# A nanobody against phosphoheptose isomerase

Phosphoheptose isomerase is a bacterial enzyme that helps make heptose sugars for the cell envelope.

Target sequence: MNTDFGNRFAGLIRDQLKASAEVKLKIAETILPDILEAGQEITLRLKAGGTLFFCGNGGSAADSQHLTAELVSRLRMERAAIPAVALTTDTSILTAMANDYDYSQIFSRQVEALGRKGDVLLGISTSGNAANVIEAMKVAKRTGLYRIGLLGKNGGKLKDFVDTAVIVPSFDTQRIQEGHITIGHILCDIVEQVLFGQA

Starting nanobody: EVQLVESGGGLVQPGGSLRLSCTASGMTGKILYMGWYRQAPGNQRELAATIFNVGYTSYADSVKGRFTISRDKNTVYLQMNSLKPEDTAVYYCHLLLKIRLTKYEDYWGQGTQVTVSS

A model of the two together, with the target as the first chain:
């Protein structure tokens, strides 16, 4: 590896790692109350027998099923399963909705079929503008689900369709996604500790 | 306008007990949590206890096991048992209020003096 090539990519590597750390520090300084509200509202509804639904696209679809697994299986302690569903994994539903209706309806149809008053919908969108997440939030409102957005940038359109908006303070998609999964793990930890911890 | 009205402070001998209360009124939004901070002379204000909407409680190590925080709607209580001279401080009621989407504000009471002395 020549010195010029190594210096270029070493800088790229350091800069991105530094940016990721800085975004997490900025999350702690500026949006902690939003994360706290999300954790409390999720926990309140889970205590009352509700279910937590996740949706998102691409990397946010991966986050949706990842976080669902943390709740259904376990995070840090042995405990009973926590009711959570990722709306991103049933390819038959997704392809049927996209083919027979519209891609914008792939999550909203599942909220219509499965969501009940007192449940929670957590939508994940780095831009805040994903049309299929917006449509899911509209159905969630009509049905009486609590609506949470894990968002980025300026919150996009989605910030106006949710009850709690957690907007990662970055315009870089990859840095936002790193913030989203970190916040997601924190939310799962809060839920687990409050539901099954001793206080 | 948001108001926090505290009561229950006073003078007590070491080993004694006091119960503080604080009633919040005038809120235009949702209370996220309420709590008690304290400030001894020459020291910075420090957290003593917090209670969240879901009933989860958190305590400073220095008071854990001796203090119990509780809440009934907009009133928060601090039961202080086995009081020590180092608990002498002004105790401030605190709440965090959601004003609107992504905007939250802290509110503080005027403080109530707790003195633990022979």
């Amino acid at each position: 590896m020549n010195t010029d090539f190594g210096n270029r990519f070493a800088g790229l590597i350091r800069d991105q790692l530094k940016a990721s750390a800085e975004v997490k520090l900025k999350i702690a300084e500026t949006i902690l109350p939003d994360i706290l509200e999300a954790g409390q509202e999720i926990t309140l509804r889970l205590k009352a027998g509700g279910t937590l639904f996740f949706c998102g696209n691409g990397g946010s679809a991966a986050d949706s099923q990842h976080l669902t697994a943390e709740l259904v299986s376990r995070l840090r302690m042995e405990r009973a399963a926590i009711p959570a569903v990722a709306l991103t994994t049933d390819t038959s539903i997704l392809t049927a909705m996209a083919n027979d209706y519209d891609y914008s309806q792939i999550f909203s149809r599942q909220v219509e079929a499965l969501g009940r008053k007192g449940d929670v919908l957590l939508g994940i969108s780095t831009s805040g503008n994903a049309a299929n997440v917006i449509e899911a939030m509209k159905v969630a409102k009509r049905t009486g689900l609590y609506r949470i957005g894990l968002l980025g940038k300026n919150g996009g359109k989605l910030k106006d369709f949710v009850d709690t908006a957690v907007i990662v303070p970055s315009f870089d998609t990859q840095r936002i996604q790193e913030g989203h999964i970190t916040i997601g793990h924190i939310l799962c930890d809060i839920v687990e500790q409050v539901l099954f911890g001793q206080a | 306008e948001v108001q926090l009205v505290e009561s229950g402070g006073g003078l007590v001998q070491p080993g004694g007990s006091l119960r503080l209360s604080c009633t919040a009124s005038g809120m235009t939004g949702k209370i996220l949590y309420m709590g008690w901070y304290r400030q001894a002379p020459g020291n910075q204000r420090e957290l003593a206890a917090t209670i969240f909407n879901v009933g989860y409680t958190s305590y400073a190590d220095s008071v854990k096991g001796r203090f119990t925080i509780s809440r009934d709607k907009n009133t928060v209580y601090l039961q202080m048992n086995s009081l020590k001279p180092e608990d002498t401080a002004v105790y401030y009621c605190h709440l965090l209020l959601k004003i609107r989407l992504t905007k939250y504000e802290d509110y503080w009471g005027q403080g109530t003096q707790v003195t633990v002395s022979s």

The site comprised a helical face running from target P33 to K47, a neighboring loop and strand from D163 to I167, and a patch around V194. Numbering is sequential along each chain, rather than following an antibody scheme. All structures and binding effects here were inferred by computation, not observed.

Each variant was made from, and compared with, the incumbent, the best design up to that point. Edited positions always belong to the binder.

## Variant 1

Changing V to I at position 54, L to P at 101 and T to S at 102 was predicted to weaken binding greatly. In CDR2, I54 lost valine's packing against target L44 and its backbone hydrogen bond to K47. In CDR3, P101 gave up leucine's contacts with target K159, T164 and A165, while S102 remained peripheral. The starting design stayed the incumbent.

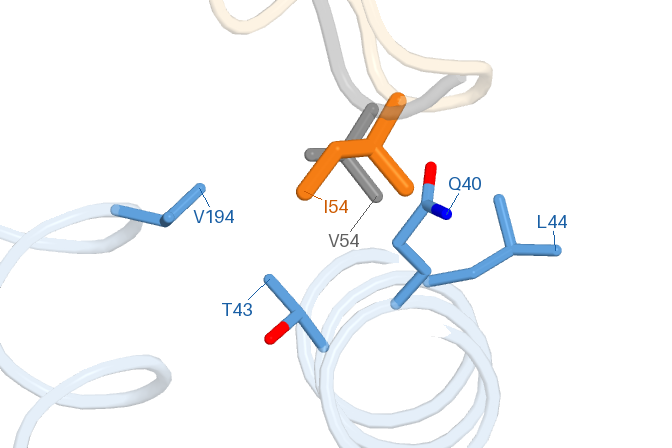
V to I at position 54 beside target Q40, T43, L44 and V194, with the old side chain gray, the new one orange and target residues blue. The close-ups each come from a single predicted structure, whose polar contacts are dashed; the description keeps to bonds found in a majority of the models.

## Variant 2

F to Y at position 52 and Y to R at 56 were together expected to hurt badly. No reliable binding arrangement emerged. F52 had rested against target L36 and Q40, and Y56 against V194, so added polarity may have suited these largely nonpolar contacts poorly.

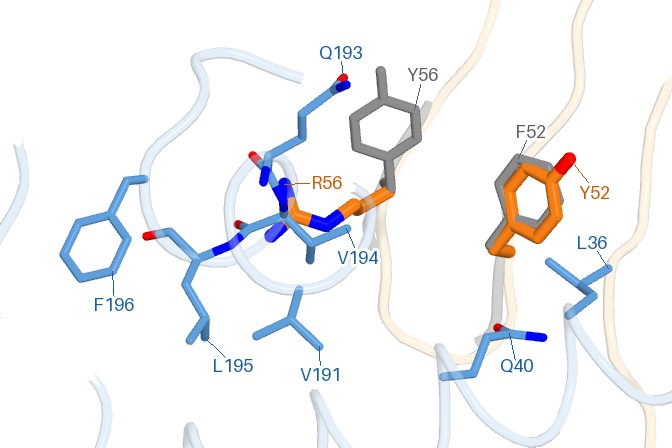
F to Y at 52 and Y to R at 56, overlaid on the earlier pose near target L36, Q40 and V194.

## Variant 3

With F to L at position 52, N to D at 53 and L to T at 101, the nanobody was predicted to bind far more weakly. L52 and D53 preserved their predecessors' contacts, although binder V54 lost target T43. The shorter, more polar T101 only grazed target K159 and A165, suggesting that this surface needed a longer nonpolar side chain.

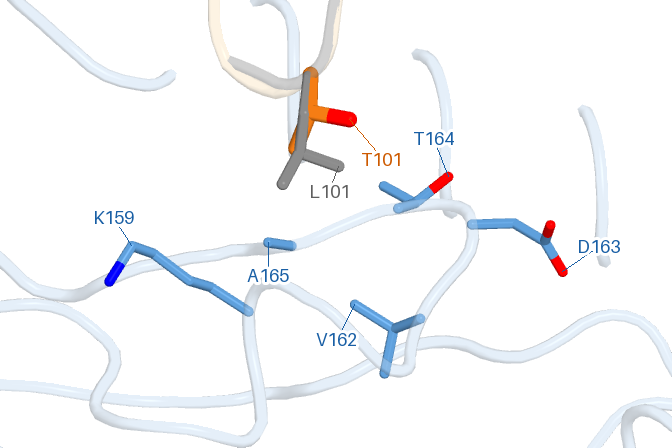
L to T at 101, with target K159, T164 and A165.

## Variant 4

This variant combined L to F at position 32, T to V at 57 and T to N at 102, and was expected to hurt considerably. N102 gained hydrogen bonds to target D34 and the A165 backbone, and V57 stayed out of contact. However, the bulkier F32 in CDR1 lost the backbone hydrogen bond to target Q40, as did binder N53, and binder K30 lost its salt bridge to E41. These losses may have outweighed the gains.

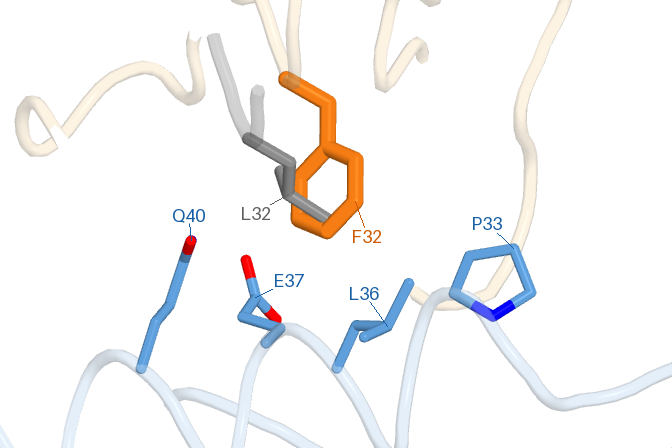
L to F at 32, with target P33, L36, E37 and Q40.

## Variant 5

N to A at position 53 with T to N at 102 was predicted to bind more tightly. A53 packed against target Q40, where asparagine had made a backbone hydrogen bond. Whereas T102 had only brushed the surface, the N102 amide linked target D34 to the A165 backbone. The same bonds had appeared in variant 4, so they did not guarantee improvement. Both edits entered the incumbent.

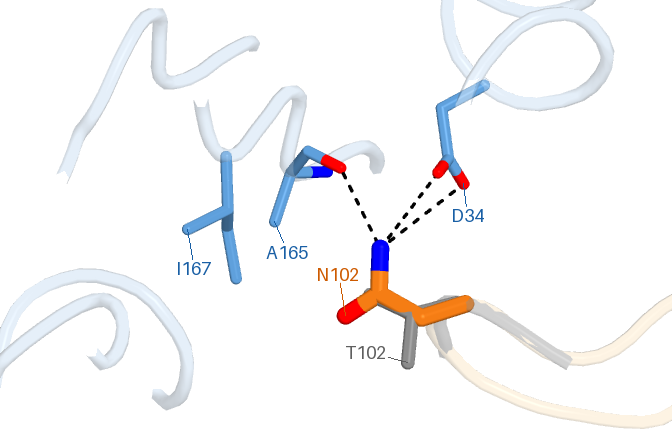
T to N at 102, with target D34, A165 and I167.

## Variant 6

K to R at position 30, I to P at 31 and L to M at 101 were expected to help. The flexible M101 lay against target V162, T164 and A165, where leucine had touched K159 and A165. R30 retained the salt bridge to target E41 but lost that to E37 and approached the like-charged R45. P31 made no lasting contact, yet neighboring L32 recovered its backbone hydrogen bond to target Q40, perhaps because proline restrained the loop. All three edits were carried forward.

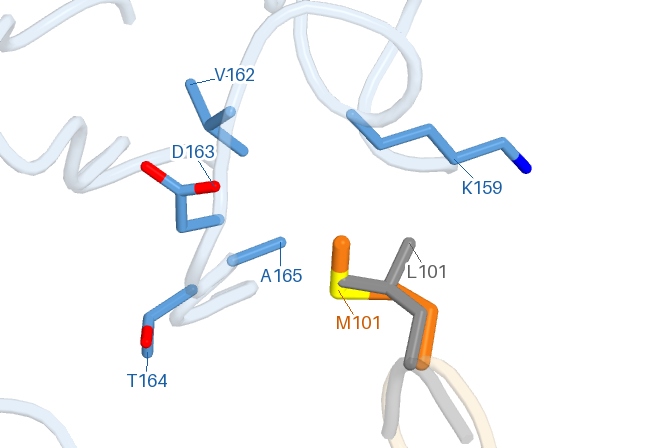
L to M at 101, with target K159, V162, T164 and A165.

## Variant 7

Much weaker binding was predicted for V to I at position 54, M to L at 101 and N to G at 102. I54 lost target T43 and the backbone hydrogen bond to Q40, while L101 exchanged target V162 for K159. Glycine, lacking a side chain, surrendered the hydrogen bonds to target D34 and A165, a plausible source of the decline.

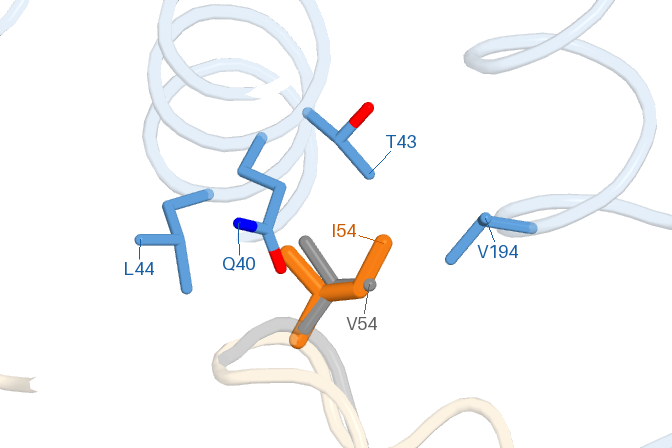
V to I at 54, with target Q40, T43, L44 and V194.

## Variant 8

L to D at position 96 and Y to S at 104 were expected to hurt severely. The model could not place the binder with confidence. Both original CDR3 residues had covered target P33, and Y104 had also hydrogen-bonded to D34. The edits removed nonpolar surface and probably brought negative charge near an already acidic helix.

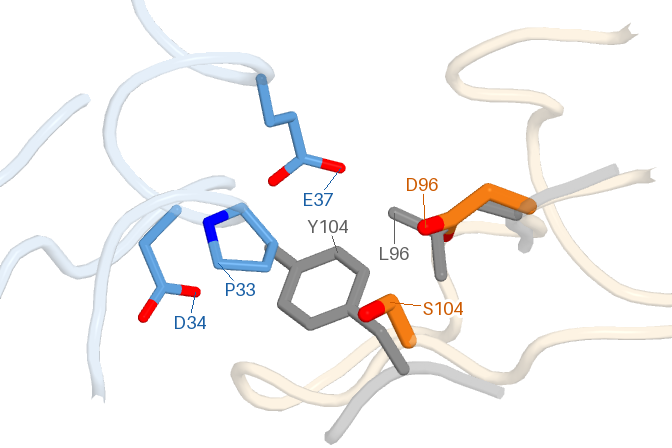
L to D at 96 and Y to S at 104, overlaid on the earlier pose near target P33, D34 and E37.

## Variant 9

A variant bearing A to Y at position 53, V to W at 54 and N to S at 102 was predicted to bind far more weakly. Its placement was unresolved. A53 and V54 had held their backbone close to target Q40, where large rings were probably hard to accommodate. Serine may also have been too short to link target D34 and A165.

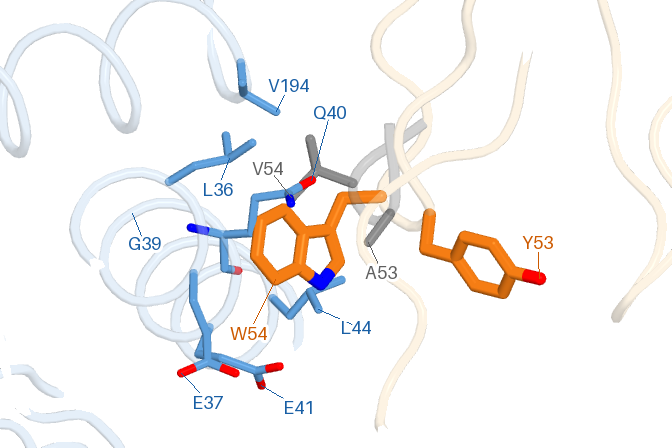
A to Y at 53 and V to W at 54, overlaid on the earlier pose near target Q40, L44 and V194.

## Variant 10

A to P at position 53, Y to F at 56 and M to T at 101 were expected to hurt. P53 packed against target Q40, but the backbone hydrogen bonds from positions 53 and 54 to that residue disappeared. F56 touched target V194 instead of Q198. As in variant 3, T101 scarcely reached the strand that a longer side chain had covered.

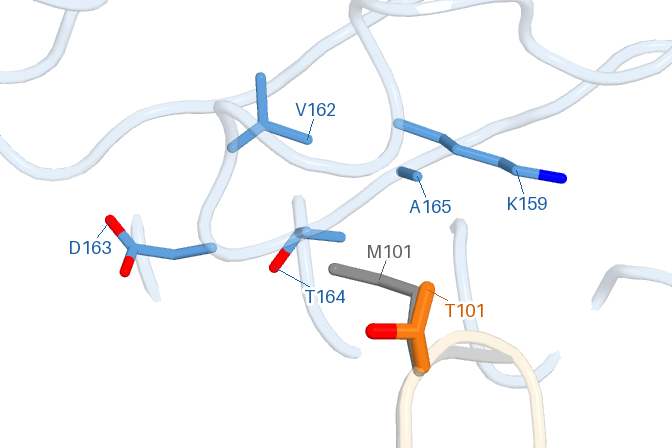
M to T at 101, with target V162, T164 and A165.

## Variant 11

With N to I at position 102 and Y to F at 104, predicted binding weakened sharply. No dependable pose was found. Both edits removed groups that had hydrogen-bonded to target D34, suggesting that its carboxylate needed polar partners.

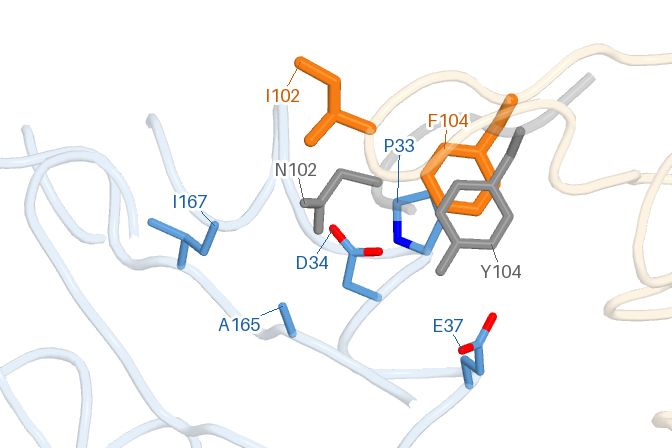
N to I at 102 and Y to F at 104, with target P33, D34 and A165.

## Variant 12

M to Y at position 34 with Y to L at 56 was expected to hurt greatly. L56 traded target Q198 for V194, while binder V54 lost target T43 and its backbone hydrogen bond to Q40. Neither residue at binder position 34 made lasting target contact, so any effect there was probably indirect, through the nanobody's own packing.

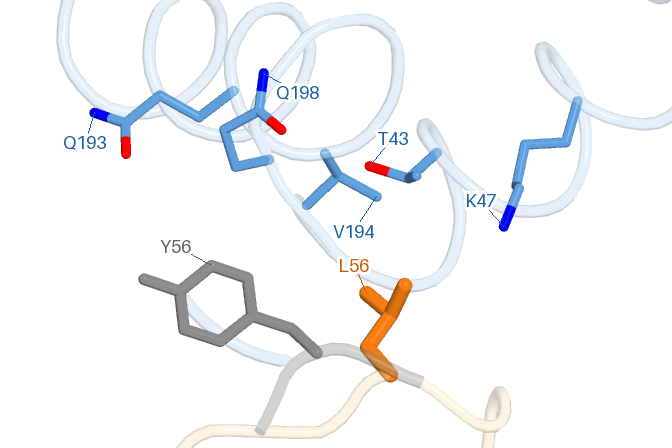
Y to L at 56, with target V194 and Q198.

## Variant 13

R to S at position 30 and Y to R at 56 gave a design predicted to bind much more weakly. S30 lost the salt bridge to target E41. The binder shifted, with R56 meeting target K26 rather than Q198, and binder V54 losing its hydrogen bond to K47. Removing the charge pair may have loosened the original alignment.

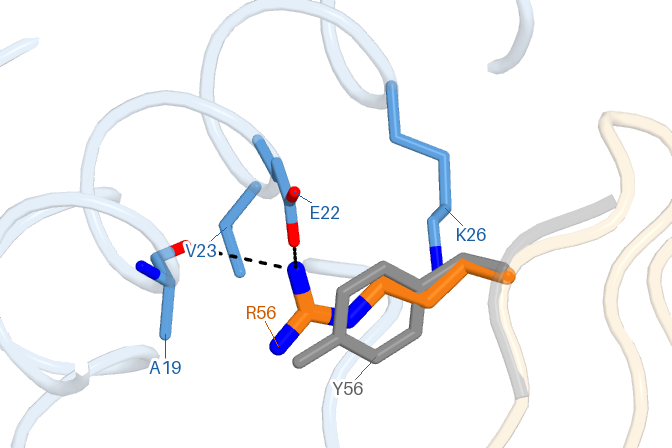
Y to R at 56 near target E22, V23 and K26, with the old binder overlaid on the new pose.

## Variant 14

R to Y at position 30 and V to A at 54 were expected to hurt substantially. Again the E41 salt bridge vanished and the binder moved. Y30 found no stable partner, and A54 only skimmed target E29, far from valine's seat among Q40, T43, L44 and V194.

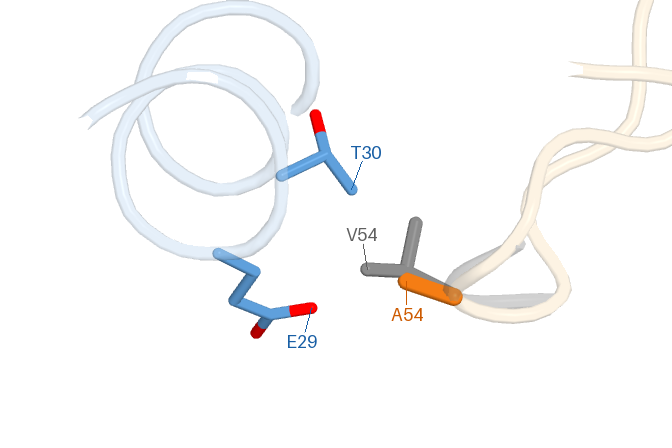
V to A at 54 near target E29 and T30, with the old binder overlaid on the new pose.

## Variant 15

Far weaker binding was predicted after F to Y at position 52, V to Q at 54 and Y to Q at 56. The binder had no well-defined position. These edits made CDR2 more polar where it had covered target L36, L44 and V194, which probably offered the new groups little hydrogen bonding.

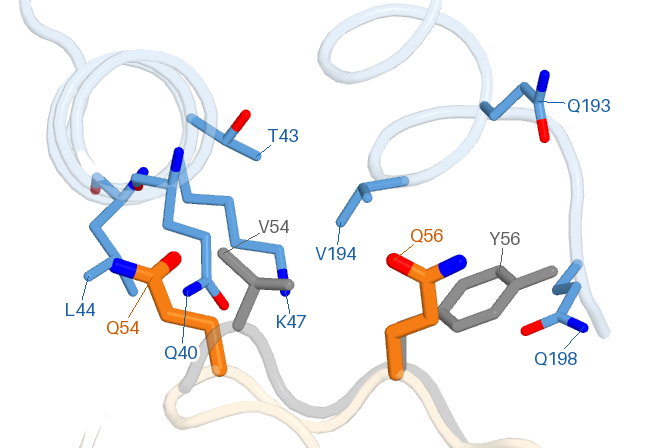
V to Q at 54 and Y to Q at 56, overlaid on the earlier pose near target L44, V194 and Q198.

## Variant 16

Y to L at position 56, L to Y at 96 and D to S at 106 yielded a design predicted to bind more tightly. L56 left target Q198 for the nonpolar V194 and A199, although binder V54 lost its hydrogen bond to K47. Y96 kept the contact with target P33, offering the proline an aromatic ring. S106 made no lasting contact but removed a negative charge. Since L56 also occurred in variant 12, leucine alone could not be credited. All three edits joined the incumbent.

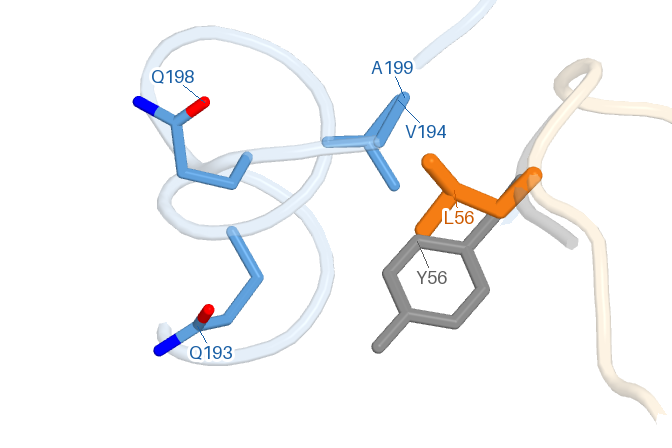
Y to L at 56, with target V194, Q198 and A199.

## Variant 17

F to Y at position 52, V to A at 54 and Y to S at 96 were expected to hurt. Y52 still touched target L36. A54 kept packing on target Q40 and moved its backbone hydrogen bond to K47, but lost T43, L44 and V194, while S96 lost P33. Reduced nonpolar coverage was the likely cost.

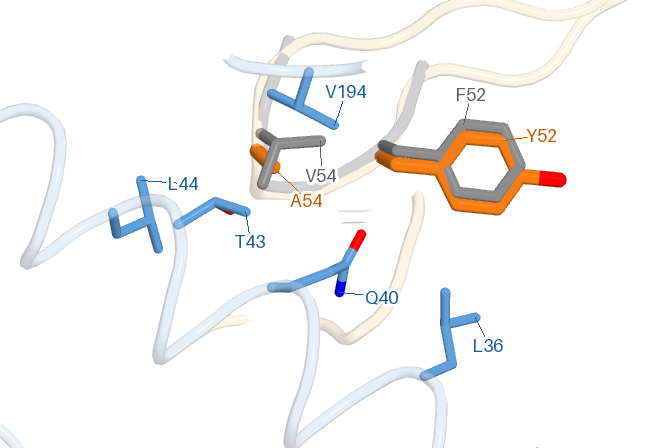
F to Y at 52 and V to A at 54, with target L36, Q40, L44 and V194.

## Variant 18

L to T at position 32, A to G at 53 and K to N at 98 were predicted to weaken binding drastically. No credible pose remained. L32 had covered target P33 and L36, and A53 had hydrogen-bonded to Q40 through its backbone. K98 had paired with target E37 and bonded to the D163 backbone, roles for which the shorter, neutral asparagine seemed ill suited.

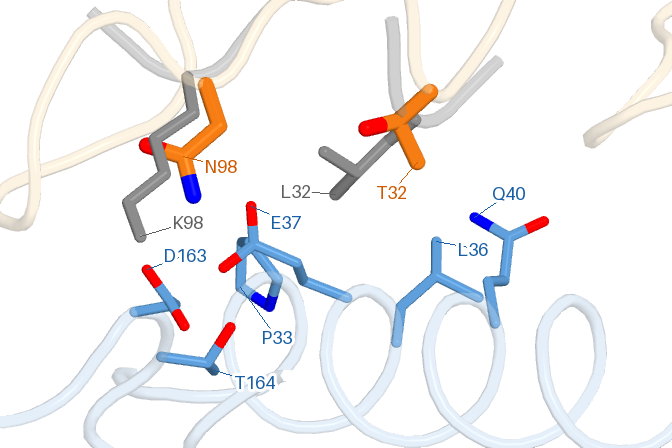
L to T at 32 and K to N at 98, overlaid on the earlier pose near target L36, E37 and D163.

## The final design

Variant 16 was the best overall, combining its own edits with those of variants 5 and 6. It had a confidently modelled interface and was predicted to bind far more tightly than the starting nanobody.

Final sequence: EVQLVESGGGLVQPGGSLRLSCTASGMTGRPLYMGWYRQAPGNQRELAATIFAVGLTSYADSVKGRFTISRDKNTVYLQMNSLKPEDTAVYYCHLYLKIRMNKYESYWGQGTQVTVSS

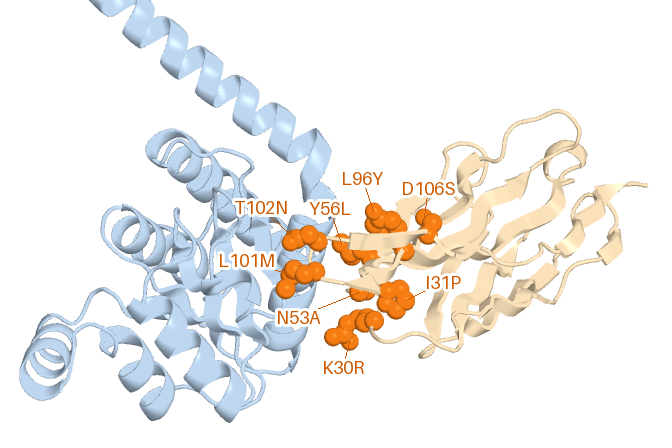
The final complex, with the target pale blue, the binder pale orange and side chains that differ from the start as orange spheres.

## What the target asked of a binder

Because edits always came in groups, preferences at individual positions remained inferences. The predictions favored nonpolar coverage of target P33 and L36 by binder L32, Y33, F52, Y96 and Y104. They favored a small residue at 53 and valine at 54, with the binder backbone close to target Q40 and the valine against L44 and V194. Leucine at 56 fitted beside target V194 and A199, and a long nonpolar residue at 101 covered V162, T164 and A165.

Around this packing, the predictions favored positive side chains at binder positions 30 and 98 for target E41 and E37, and hydrogen-bond donors, N102 and Y104, for D34. They disfavored combinations that put large rings at 53 and 54, made CDR2 more polar, shortened the side chains at 54, 96 or 101, or deprived the target's acidic residues of their partners.